The target is a bacterial single-stranded DNA-binding protein, of the family that coats and protects exposed DNA strands in the cell.

Target sequence: MRGVNKVILVGSLGANPQSKNFPNGGSYAQFSIATSERWQDQRSGEWRENTEWHRIVAYGRLGEIALQYLTKGAKVYIEGSLHTRKWTDEKRIERYVTEVKVIQMQRLDTQPIANPV

The binder is a nanobody, numbered sequentially along the chain shown. Starting design: QVQLQESGGGLVQAGGSLRLSCAASGRTSSIIFTGWFRQAPGKEREFVATIFRKGDLTYYTDSVKGRFTISRDNAKNTVYLQMNSLKPDDTAVYYCAASLRLRFNVNLKATYGYWGQGTQVTVSS

The two are predicted to dock like this:
Amino acid sequence: MRGVNKVILVGSLGANPQSKNFPNGGSYAQFSIATSERWQDQRSGEWRENTEWHRIVAYGRLGEIALQYLTKGAKVYIEGSLHTRKWTDEKRIERYVTEVKVIQMQRLDTQPIANPV
Amino acid sequence: QVQLQESGGGLVQAGGSLRLSCAASGRTSSIIFTGWFRQAPGKEREFVATIFRKGDLTYYTDSVKGRFTISRDNAKNTVYLQMNSLKPDDTAVYYCAASLRLRFNVNLKATYGYWGQGTQVTVSS
Repeated sequence: MRGVNKVILVGSLGANPQSKNFPNGGSYAQFSIATSERWQDQRSGEWRENTEWHRIVAYGRLGEIALQYLTKGAKVYIEGSLHTRKWTDEKRIERYVTEVKVIQMQRLDTQPIANPV
Repeated sequence: QVQLQESGGGLVQAGGSLRLSCAASGRTSSIIFTGWFRQAPGKEREFVATIFRKGDLTYYTDSVKGRFTISRDNAKNTVYLQMNSLKPDDTAVYYCAASLRLRFNVNLKATYGYWGQGTQVTVSS
């Protein structure tokens, strides 16, 4: 059984994408998007909101396009898969980070918040 | 919205060269990227190359890298495909396609919302 590893996100960029380097000299794009949920508390009647930040990595042409065309505040649709990598901090403690590897992406907003002139 | 018209197709011997043009009209400043696809008889339409209207982004399918060059003249609203070292396998109807939306999977035909009528390229051995 192979399983399914599929993520679908619609959210907004918190900052411009950053270029990152592979050890072998290639590069990729990294950025975060926010998704928010809003609901009404059943006991108090107050509206609540939770914002979740998702770490996104885009390789190859997807990354190249992201670096040139996405900016802070852009709204995007993402299809991808979860990828967890390990790293060791300054205290030699192993840490894990889960990233969404982009398979498909598109920009959804028709009036970008920031547009280079 | 936009209309696309291909030109420059024809018959050429293997090893030869041909330049295709894709002239755009209508809301041309809204075009984000323009690509070329080709379809040989009995086969699915396949990606050839794409170029973004702004920036230095060009992408090619592997079988044409080093032989084909996509370029643009934004003042003329025209995208070109220079095809060198042509092979019989390059024989196809070539279609110009454009997207007015920023979609990242530029190699997929579903990514493109506007299409030309096609121009025949025939490469004889």

The site on the target combines a helix, from Arg61 to Tyr69, with a neighboring strand, from Ile103 to Arg107. The helix offers greasy Ile65 and Ala66 beside charged Arg61 and Glu64. In the starting design, the binder's CDR2 lies mainly on the helix, while its CDR3 runs along the strand and also reaches the helix. All structures and outcomes here are computed, not measured: each effect comes from comparing a prediction model's interface scores for two designs. The reference is the best design so far, and a mutation is carried forward only when its design becomes the new reference.

Q: Claim: the Leu102 to Thr variant is a better binder than the reference. Agree or disagree?

A: Disagree; it is predicted to bind far worse. Leu102, in CDR3, packs against the target's Tyr69 and Arg107 and pairs backbone to backbone with Arg107. With Thr, the model finds no placement it trusts. Thr is smaller and more polar, so lost greasy contact is a likely reason. The reference stays.

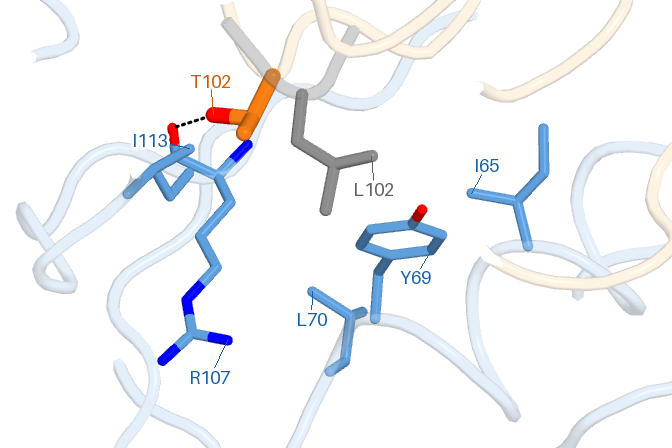
Close-up of Leu102 to Thr, with the old side chain gray, the new one orange and the target's residues, including Tyr69 and Arg107, blue. Each close-up shows one of several predicted models, with close polar atoms joined by dashes; some don't hold up in repeat predictions, and the text doesn't count them.

Q: Is binding lost with Gly55 to Asp?

A: No, it is predicted to be preserved, at about the reference's level. Gly55, in CDR2, only grazes the target's Gln68. Asp55 packs on the target's Tyr69 and hydrogen-bonds to it, but the binder's Lys54 loses its backbone hydrogen bond to Tyr69, and Leu57 loses its packing on Ile65 and Gln68. Gains and losses may roughly cancel. Gly55 stays.

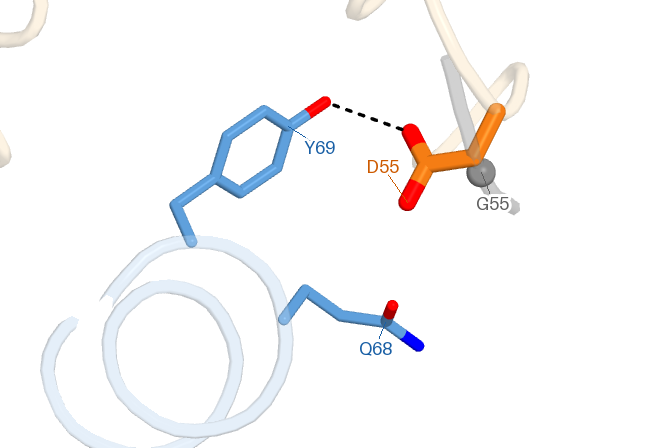
Close-up of Gly55 to Asp beside the target's Gln68 and Tyr69.

Q: Evaluate Asn107 to Asp: better binder, worse binder, or equivalent?

A: Worse binder, by a wide margin, in the prediction. Asn107, in CDR3, packs on the target's Arg61 and hydrogen-bonds to it. Asp is similar in size and its negative charge might be expected to suit Arg61, yet the predicted pose becomes unreliable. The contacts don't explain why. Asn107 stays.

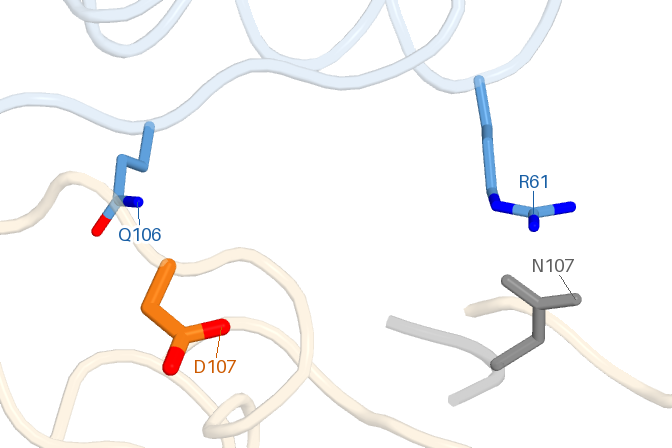
Close-up of Asn107 to Asp, laid onto the earlier design's pose, with the target's Arg61 and Gln106.

Q: Should Leu57 to Trp with Asn105 to Ser be considered a gain-of-binding variant?

A: No, it is predicted to lose binding heavily. In the reference, Leu57 of CDR2 packs on the target's Ile65, Gln68 and Tyr69, while the side chain of Asn105 in CDR3 hydrogen-bonds to the backbone of Ile103 and Met105. The double mutant has no dependable pose. Trp is much bulkier than Leu, and Ser is shorter than Asn; either change could contribute, and the pair can't be separated. Neither is kept.

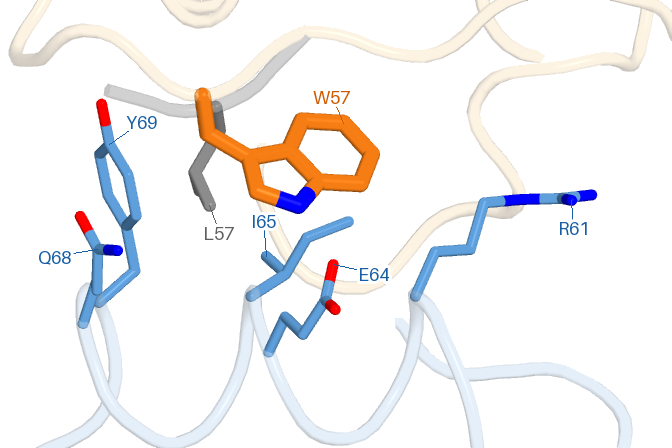
Close-up of Leu57 to Trp, laid onto the earlier design's pose, with target residues including Ile65, Gln68 and Tyr69.

Q: I would appreciate it if you could let me know whether the combined Phe52 to Met, Arg53 to Gly, Leu57 to Ile and Phe104 to Tyr substitution tends to improve or spoil binding to the target.

A: It tends to spoil it, and the predicted drop is large. Phe52 and Leu57 pack on the helix, and Arg53 makes only slight contact with Tyr69. Phe104, in CDR3, has the broadest contact, including the target's Leu62, Ile65, Ala66 and Met105. The model can no longer place the binder with confidence. Tyr would bring a polar hydroxyl to that greasy patch, a possible cost, but four simultaneous changes hide the culprit. The reference is unchanged.

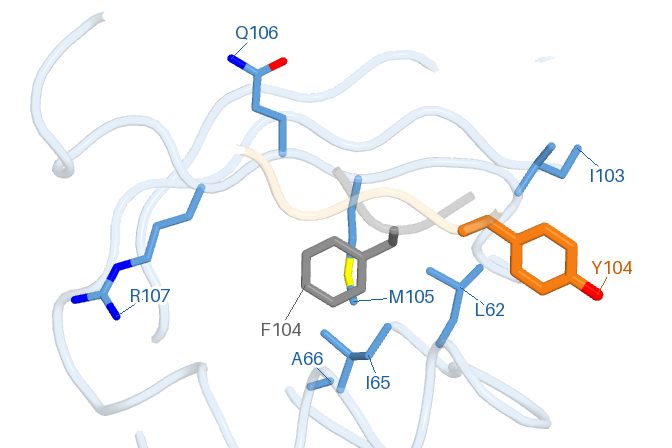
Close-up of Phe104 to Tyr with target residues including Leu62, Ile65, Ala66 and Met105.

Q: After Phe52 to Arg, Leu57 to Met, Leu102 to Arg and Phe104 to Ile, does the binder bind the target more or less avidly?

A: Far less avidly, according to the prediction. All four side chains pack on the target in the reference, and the new set leaves no trustworthy pose. Arg102 would put a positive charge where Leu102 met the target's own Arg107, so repulsion may contribute, though no single mutation can be blamed. None is kept.

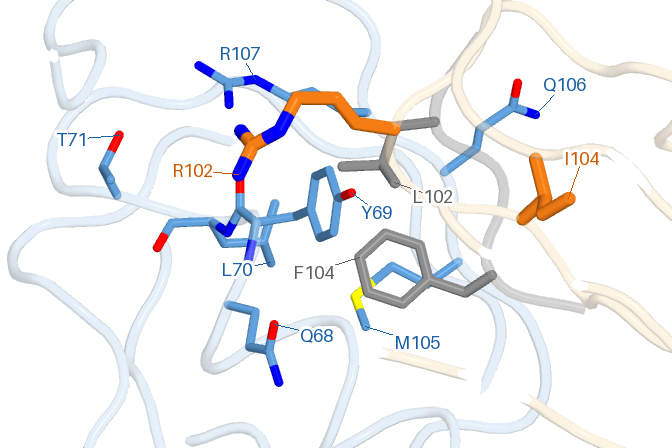
Close-up of Phe104 to Ile and Leu102 to Arg, laid onto the earlier design's pose, with target residues including Tyr69, Met105 and Arg107.

Q: Claim: the variant with Tyr59 to Glu and Arg103 to Asn is a better binder than the reference. Agree or disagree?

A: Disagree; it is predicted to bind worse. Tyr59, in CDR2, packs on the target's Arg61 and Ile65 and hydrogen-bonds to Glu64. Glu59 gains a salt bridge with Arg61 but gives up the other two contacts. Asn103 still packs on Gln106, as Arg103 did. The pose shifts, and Phe104 loses its packing on Leu70 and Gln106. One salt bridge probably doesn't repay those losses, though the two mutations aren't separated. Both are dropped.

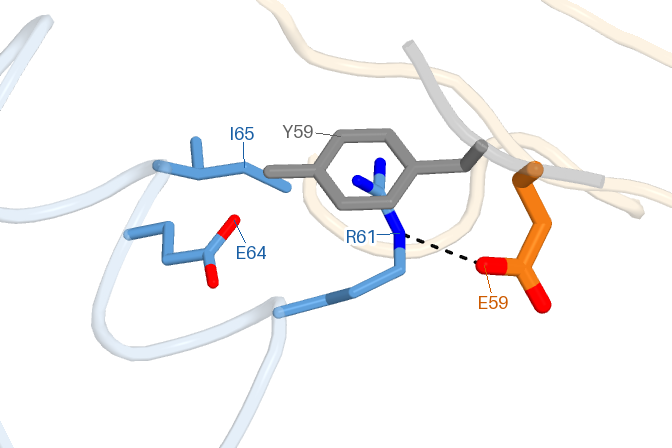
Close-up of Tyr59 to Glu with the target's Arg61, Glu64 and Ile65.

Q: Is binding lost with Gly55 to Ile?

A: Yes, binding is predicted to decline steeply. Gly55 has almost no contact of its own, yet Ile55 leaves the model without a firm pose. Ile is bulky and cannot hydrogen-bond through its side chain, which may suit this spot near Gln68 and Tyr69 poorly. Gly55 remains in the reference.

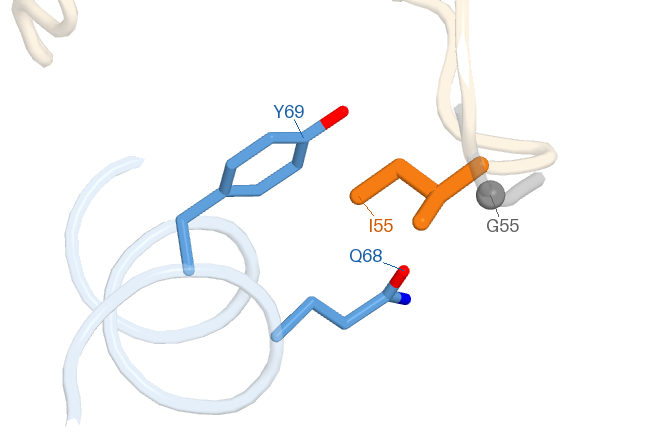
Close-up of Gly55 to Ile, laid onto the earlier design's pose, with the target's Gln68 and Tyr69.

Q: Evaluate Tyr59 to Ala: better binder, worse binder, or equivalent?

A: Worse binder, and predicted to be far worse. This mutation tests Tyr59 alone. Ala has neither the ring that packs on the target's Arg61 and Ile65 nor the hydroxyl that can hydrogen-bond with Glu64, and their absence plausibly explains why no confident placement survives. Tyr59 stays.

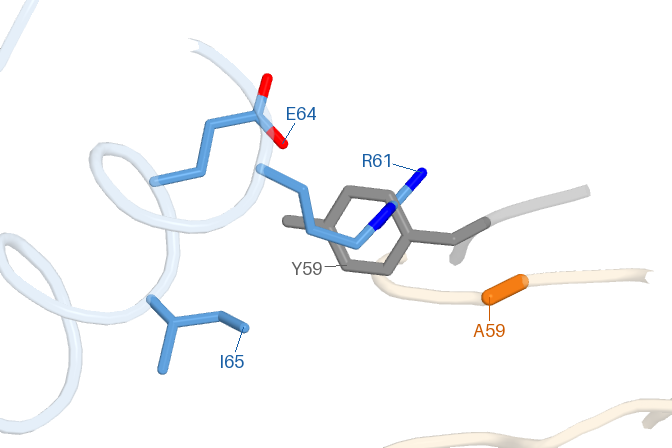
Close-up of Tyr59 to Ala with the target's Arg61, Glu64 and Ile65.

Q: Should Gly55 to Ser be considered a gain-of-binding variant?

A: Yes, it is predicted to gain binding. Ser55 packs on the target's Tyr69 and hydrogen-bonds to it, where Gly55 only brushed Gln68. Leu57 also picks up contact with Glu64, though Lys54 loses its backbone hydrogen bond to Tyr69. A small polar side chain seems to fit here. Ser55 is carried forward in the new reference.

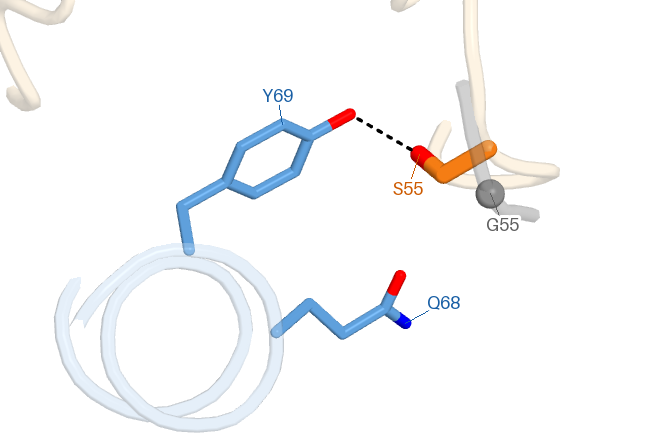
Close-up of Gly55 to Ser with the target's Gln68 and Tyr69.

Q: I would appreciate it if you could let me know whether the Phe104 to Ile substitution tends to improve or spoil binding to the target.

A: It tends to spoil it, with a large predicted loss. Here Phe104 is tested alone. Ile is still greasy but smaller and not aromatic, so it probably cannot cover the same patch around Ile65, Ala66 and Met105; the modelled pose is no longer reliable. Phe104 stays.

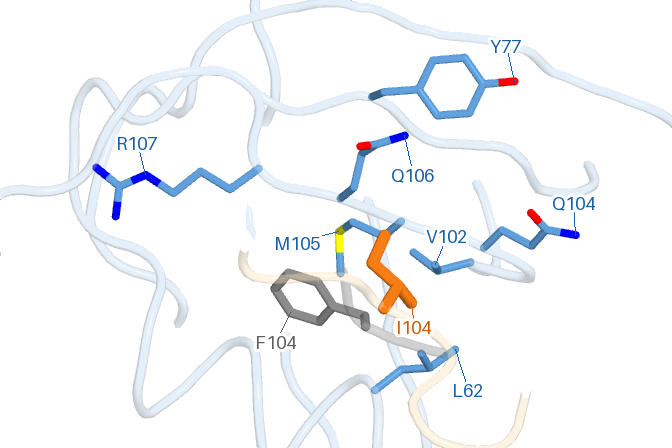
Close-up of Phe104 to Ile, laid onto the earlier design's pose, with target residues including Leu62, Met105 and Arg107.

Q: After Ser55 to Glu, does the binder bind the target more or less avidly?

A: Much less avidly, the model predicts. Ser55's contacts with the target's Tyr69 give way to an uncertain pose. Glu is larger than Ser and charged; since Asp55 roughly matched Gly55 earlier, size may matter more than charge. Ser55 stays.

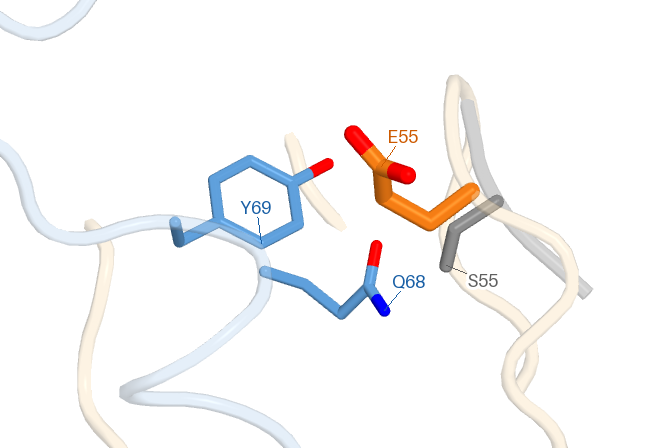
Close-up of Ser55 to Glu with the target's Gln68 and Tyr69.

Q: Claim: the variant with Ile32 to Phe and Arg103 to Phe is a better binder than the reference. Agree or disagree?

A: Agree, it is predicted to bind better. Ile32, in CDR1, has no steady target contact, whereas Phe32 packs on the target's Thr110. Phe103 keeps the packing on Gln106 that Arg103 had, while Phe104 lets go of Leu62. The added aromatic surface may help, but the pair doesn't show which mutation matters. Both are carried forward.

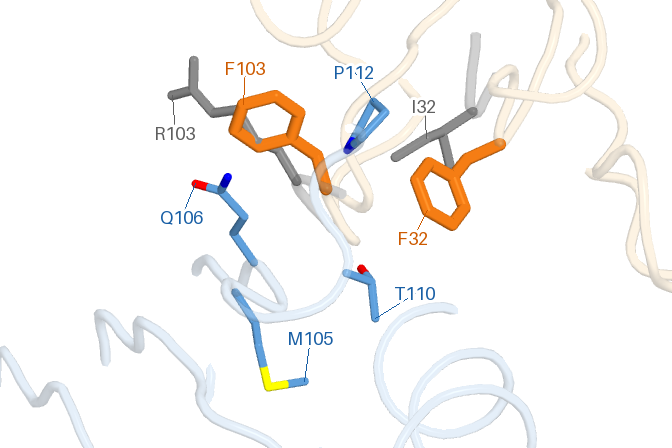
Close-up of Arg103 to Phe and Ile32 to Phe with the target's Met105, Gln106, Thr110 and Pro112.

Q: Is binding lost with Ser55 to Gly plus Leu108 to Arg?

A: Yes, binding is predicted to decline. Gly55 gives up the side-chain contacts with Tyr69, although Lys54 regains its backbone hydrogen bond there. In CDR3, Leu108 had no steady contact; Arg108 hydrogen-bonds to the target's Gln104, but Asn107 loses its hydrogen bond to Arg61. Losing Ser55 fits the decline, without proving that Arg108 is harmless. Ser55 and Leu108 stay.

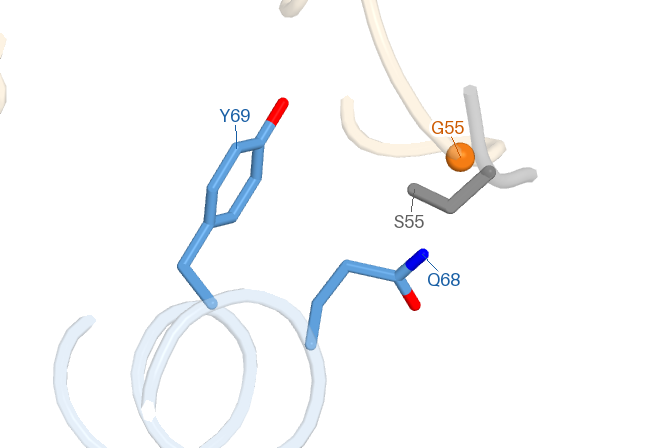
Close-up of Ser55 to Gly with the target's Gln68 and Tyr69.

Q: Evaluate Arg27 to Asn, Phe52 to Trp, Ser55 to Ala and Phe104 to Trp together: better binder, worse binder, or equivalent?

A: Worse binder, by a large predicted margin. Arg27, in CDR1, hardly meets the target's Pro112, but the other three residues all pack on the target, and no convincing pose remains. Trp is larger than Phe, and Ala can't replace Ser's side-chain hydrogen bond; any of these could contribute. All four mutations are dropped.

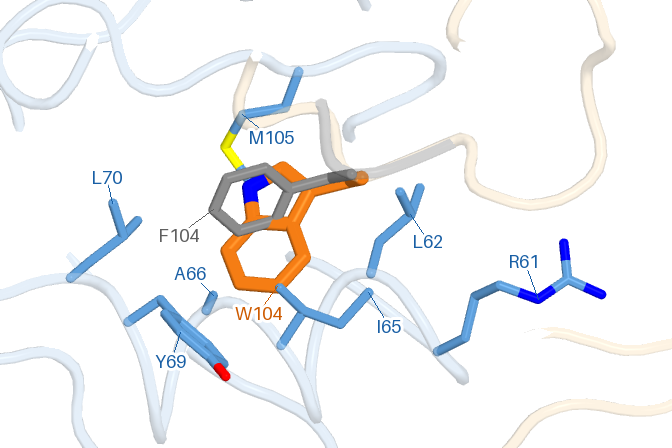
Close-up of Phe104 to Trp, laid onto the earlier design's pose, with target residues including Ile65, Ala66, Leu70 and Met105.

Q: Should Phe104 to Leu be considered a gain-of-binding variant?

A: No, it is predicted to lose much of its binding. This time the pose holds: Leu104 keeps Ile65, Ala66 and the backbone pairing with Met105, and regains Leu62. It loses packing on the target's Leu70, Gln106 and Arg107, probably because Leu lacks the reach of an aromatic ring. Phe104 stays.

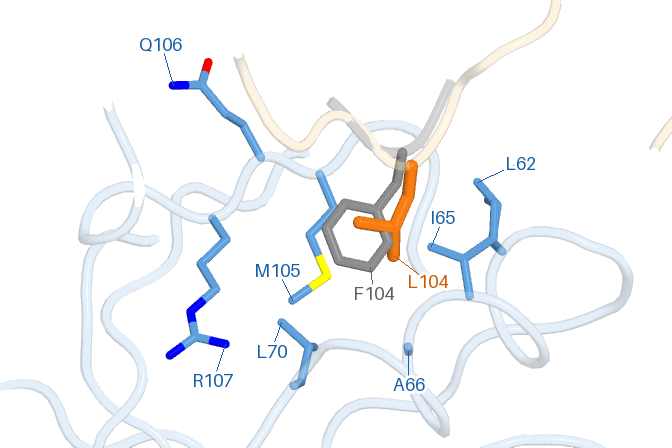
Close-up of Phe104 to Leu with target residues including Ile65, Leu70, Met105, Gln106 and Arg107.

Q: I would appreciate it if you could let me know whether the combined Phe33 to Ser, Phe52 to Leu, Leu108 to Arg and Thr111 to Ala substitution tends to improve or spoil binding to the target.

A: It tends to improve it, by prediction. Leu52 keeps Phe52's packing on the target's Ile65 and Tyr69, and Arg108 hydrogen-bonds to Gln104. Positions 33 and 111 have no steady contact before or after. Elsewhere, Phe32 moves from Thr110 to Tyr69, and Arg101 gains a hydrogen bond to Gln106, while Phe104 loses its packing there. The added polar contacts may help, but credit can't be divided. All four mutations are carried forward.

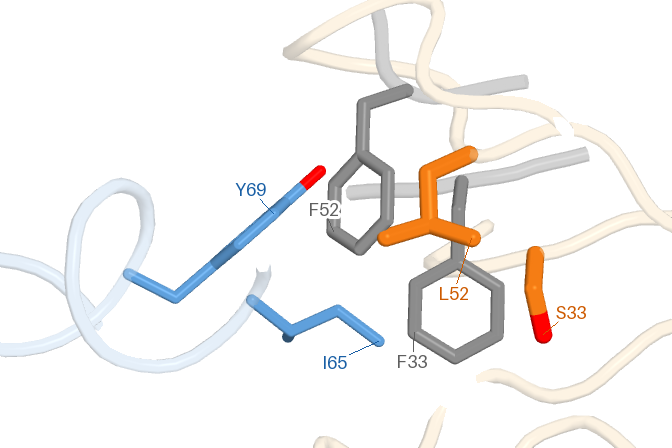
Close-up of Phe52 to Leu and Phe33 to Ser with the target's Ile65 and Tyr69.

Q: After Phe32 to Ile and Leu52 to Val, does the binder bind the target more or less avidly?

A: Far less avidly, in the model's estimate. Phe32 packs on the target's Tyr69, and Leu52 on Ile65 and Tyr69; the replacements leave no pose to rely on. Both are smaller, so reduced greasy contact is a plausible shared cause, though their effects aren't separated. Phe32 and Leu52 stay.

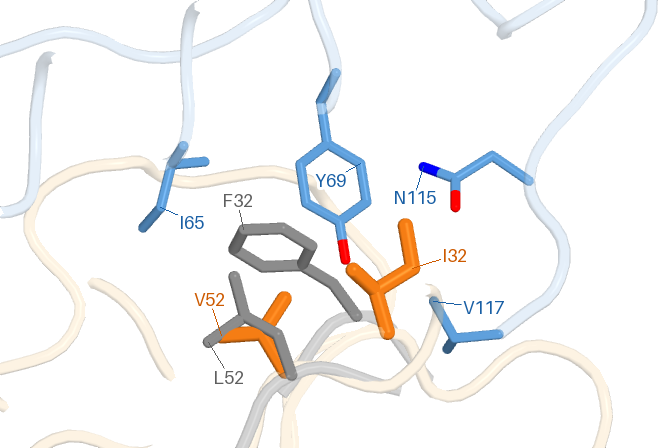
Close-up of Leu52 to Val and Phe32 to Ile with target residues including Ile65 and Tyr69.

The last reference is therefore the overall best, predicted to bind far better than the starting design. It carries Phe32, Ser33, Leu52, Ser55, Phe103, Arg108 and Ala111.

Final design: QVQLQESGGGLVQAGGSLRLSCAASGRTSSIFSTGWFRQAPGKEREFVATILRKSDLTYYTDSVKGRFTISRDNAKNTVYLQMNSLKPDDTAVYYCAASLRLFFNVNRKAAYGYWGQGTQVTVSS

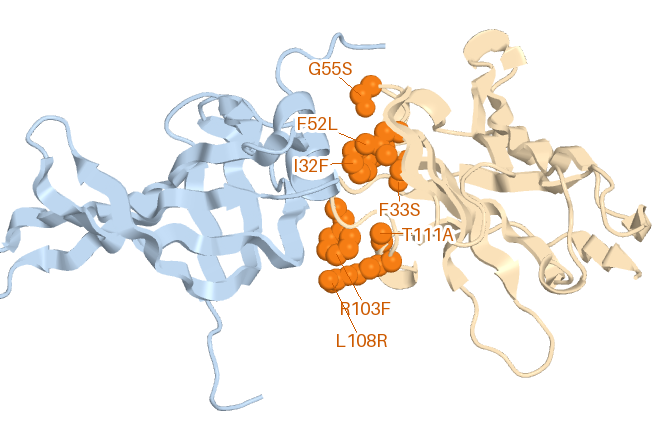
The whole final complex, target pale blue and binder pale orange, with side chains that differ from the start shown as orange spheres.

Q: What does this target want from a binder?

A: The predictions favor a large aromatic side chain at the center, greasy neighbors and a few well-placed polar groups. Phe104 is the clearest anchor: Ile and Leu each fail alone, and Tyr and Trp appear only in failed combinations. Tyr59 needs both ring and hydroxyl, since Ala fails alone and Glu does poorly in a pair. Leu102 should stay greasy, and Asn107 should stay neutral, as Asp fails there. Position 55 favors small, polar Ser; Asp merely matches Gly, while Ile and Glu are best avoided. Leu at 52 and Phe at 32 and 103 look favorable, as does Arg108, but each arrived in company, and Arg108 also appears in a weaker design. Leu57 and Asn105 are best left alone, though their replacements were never tested singly.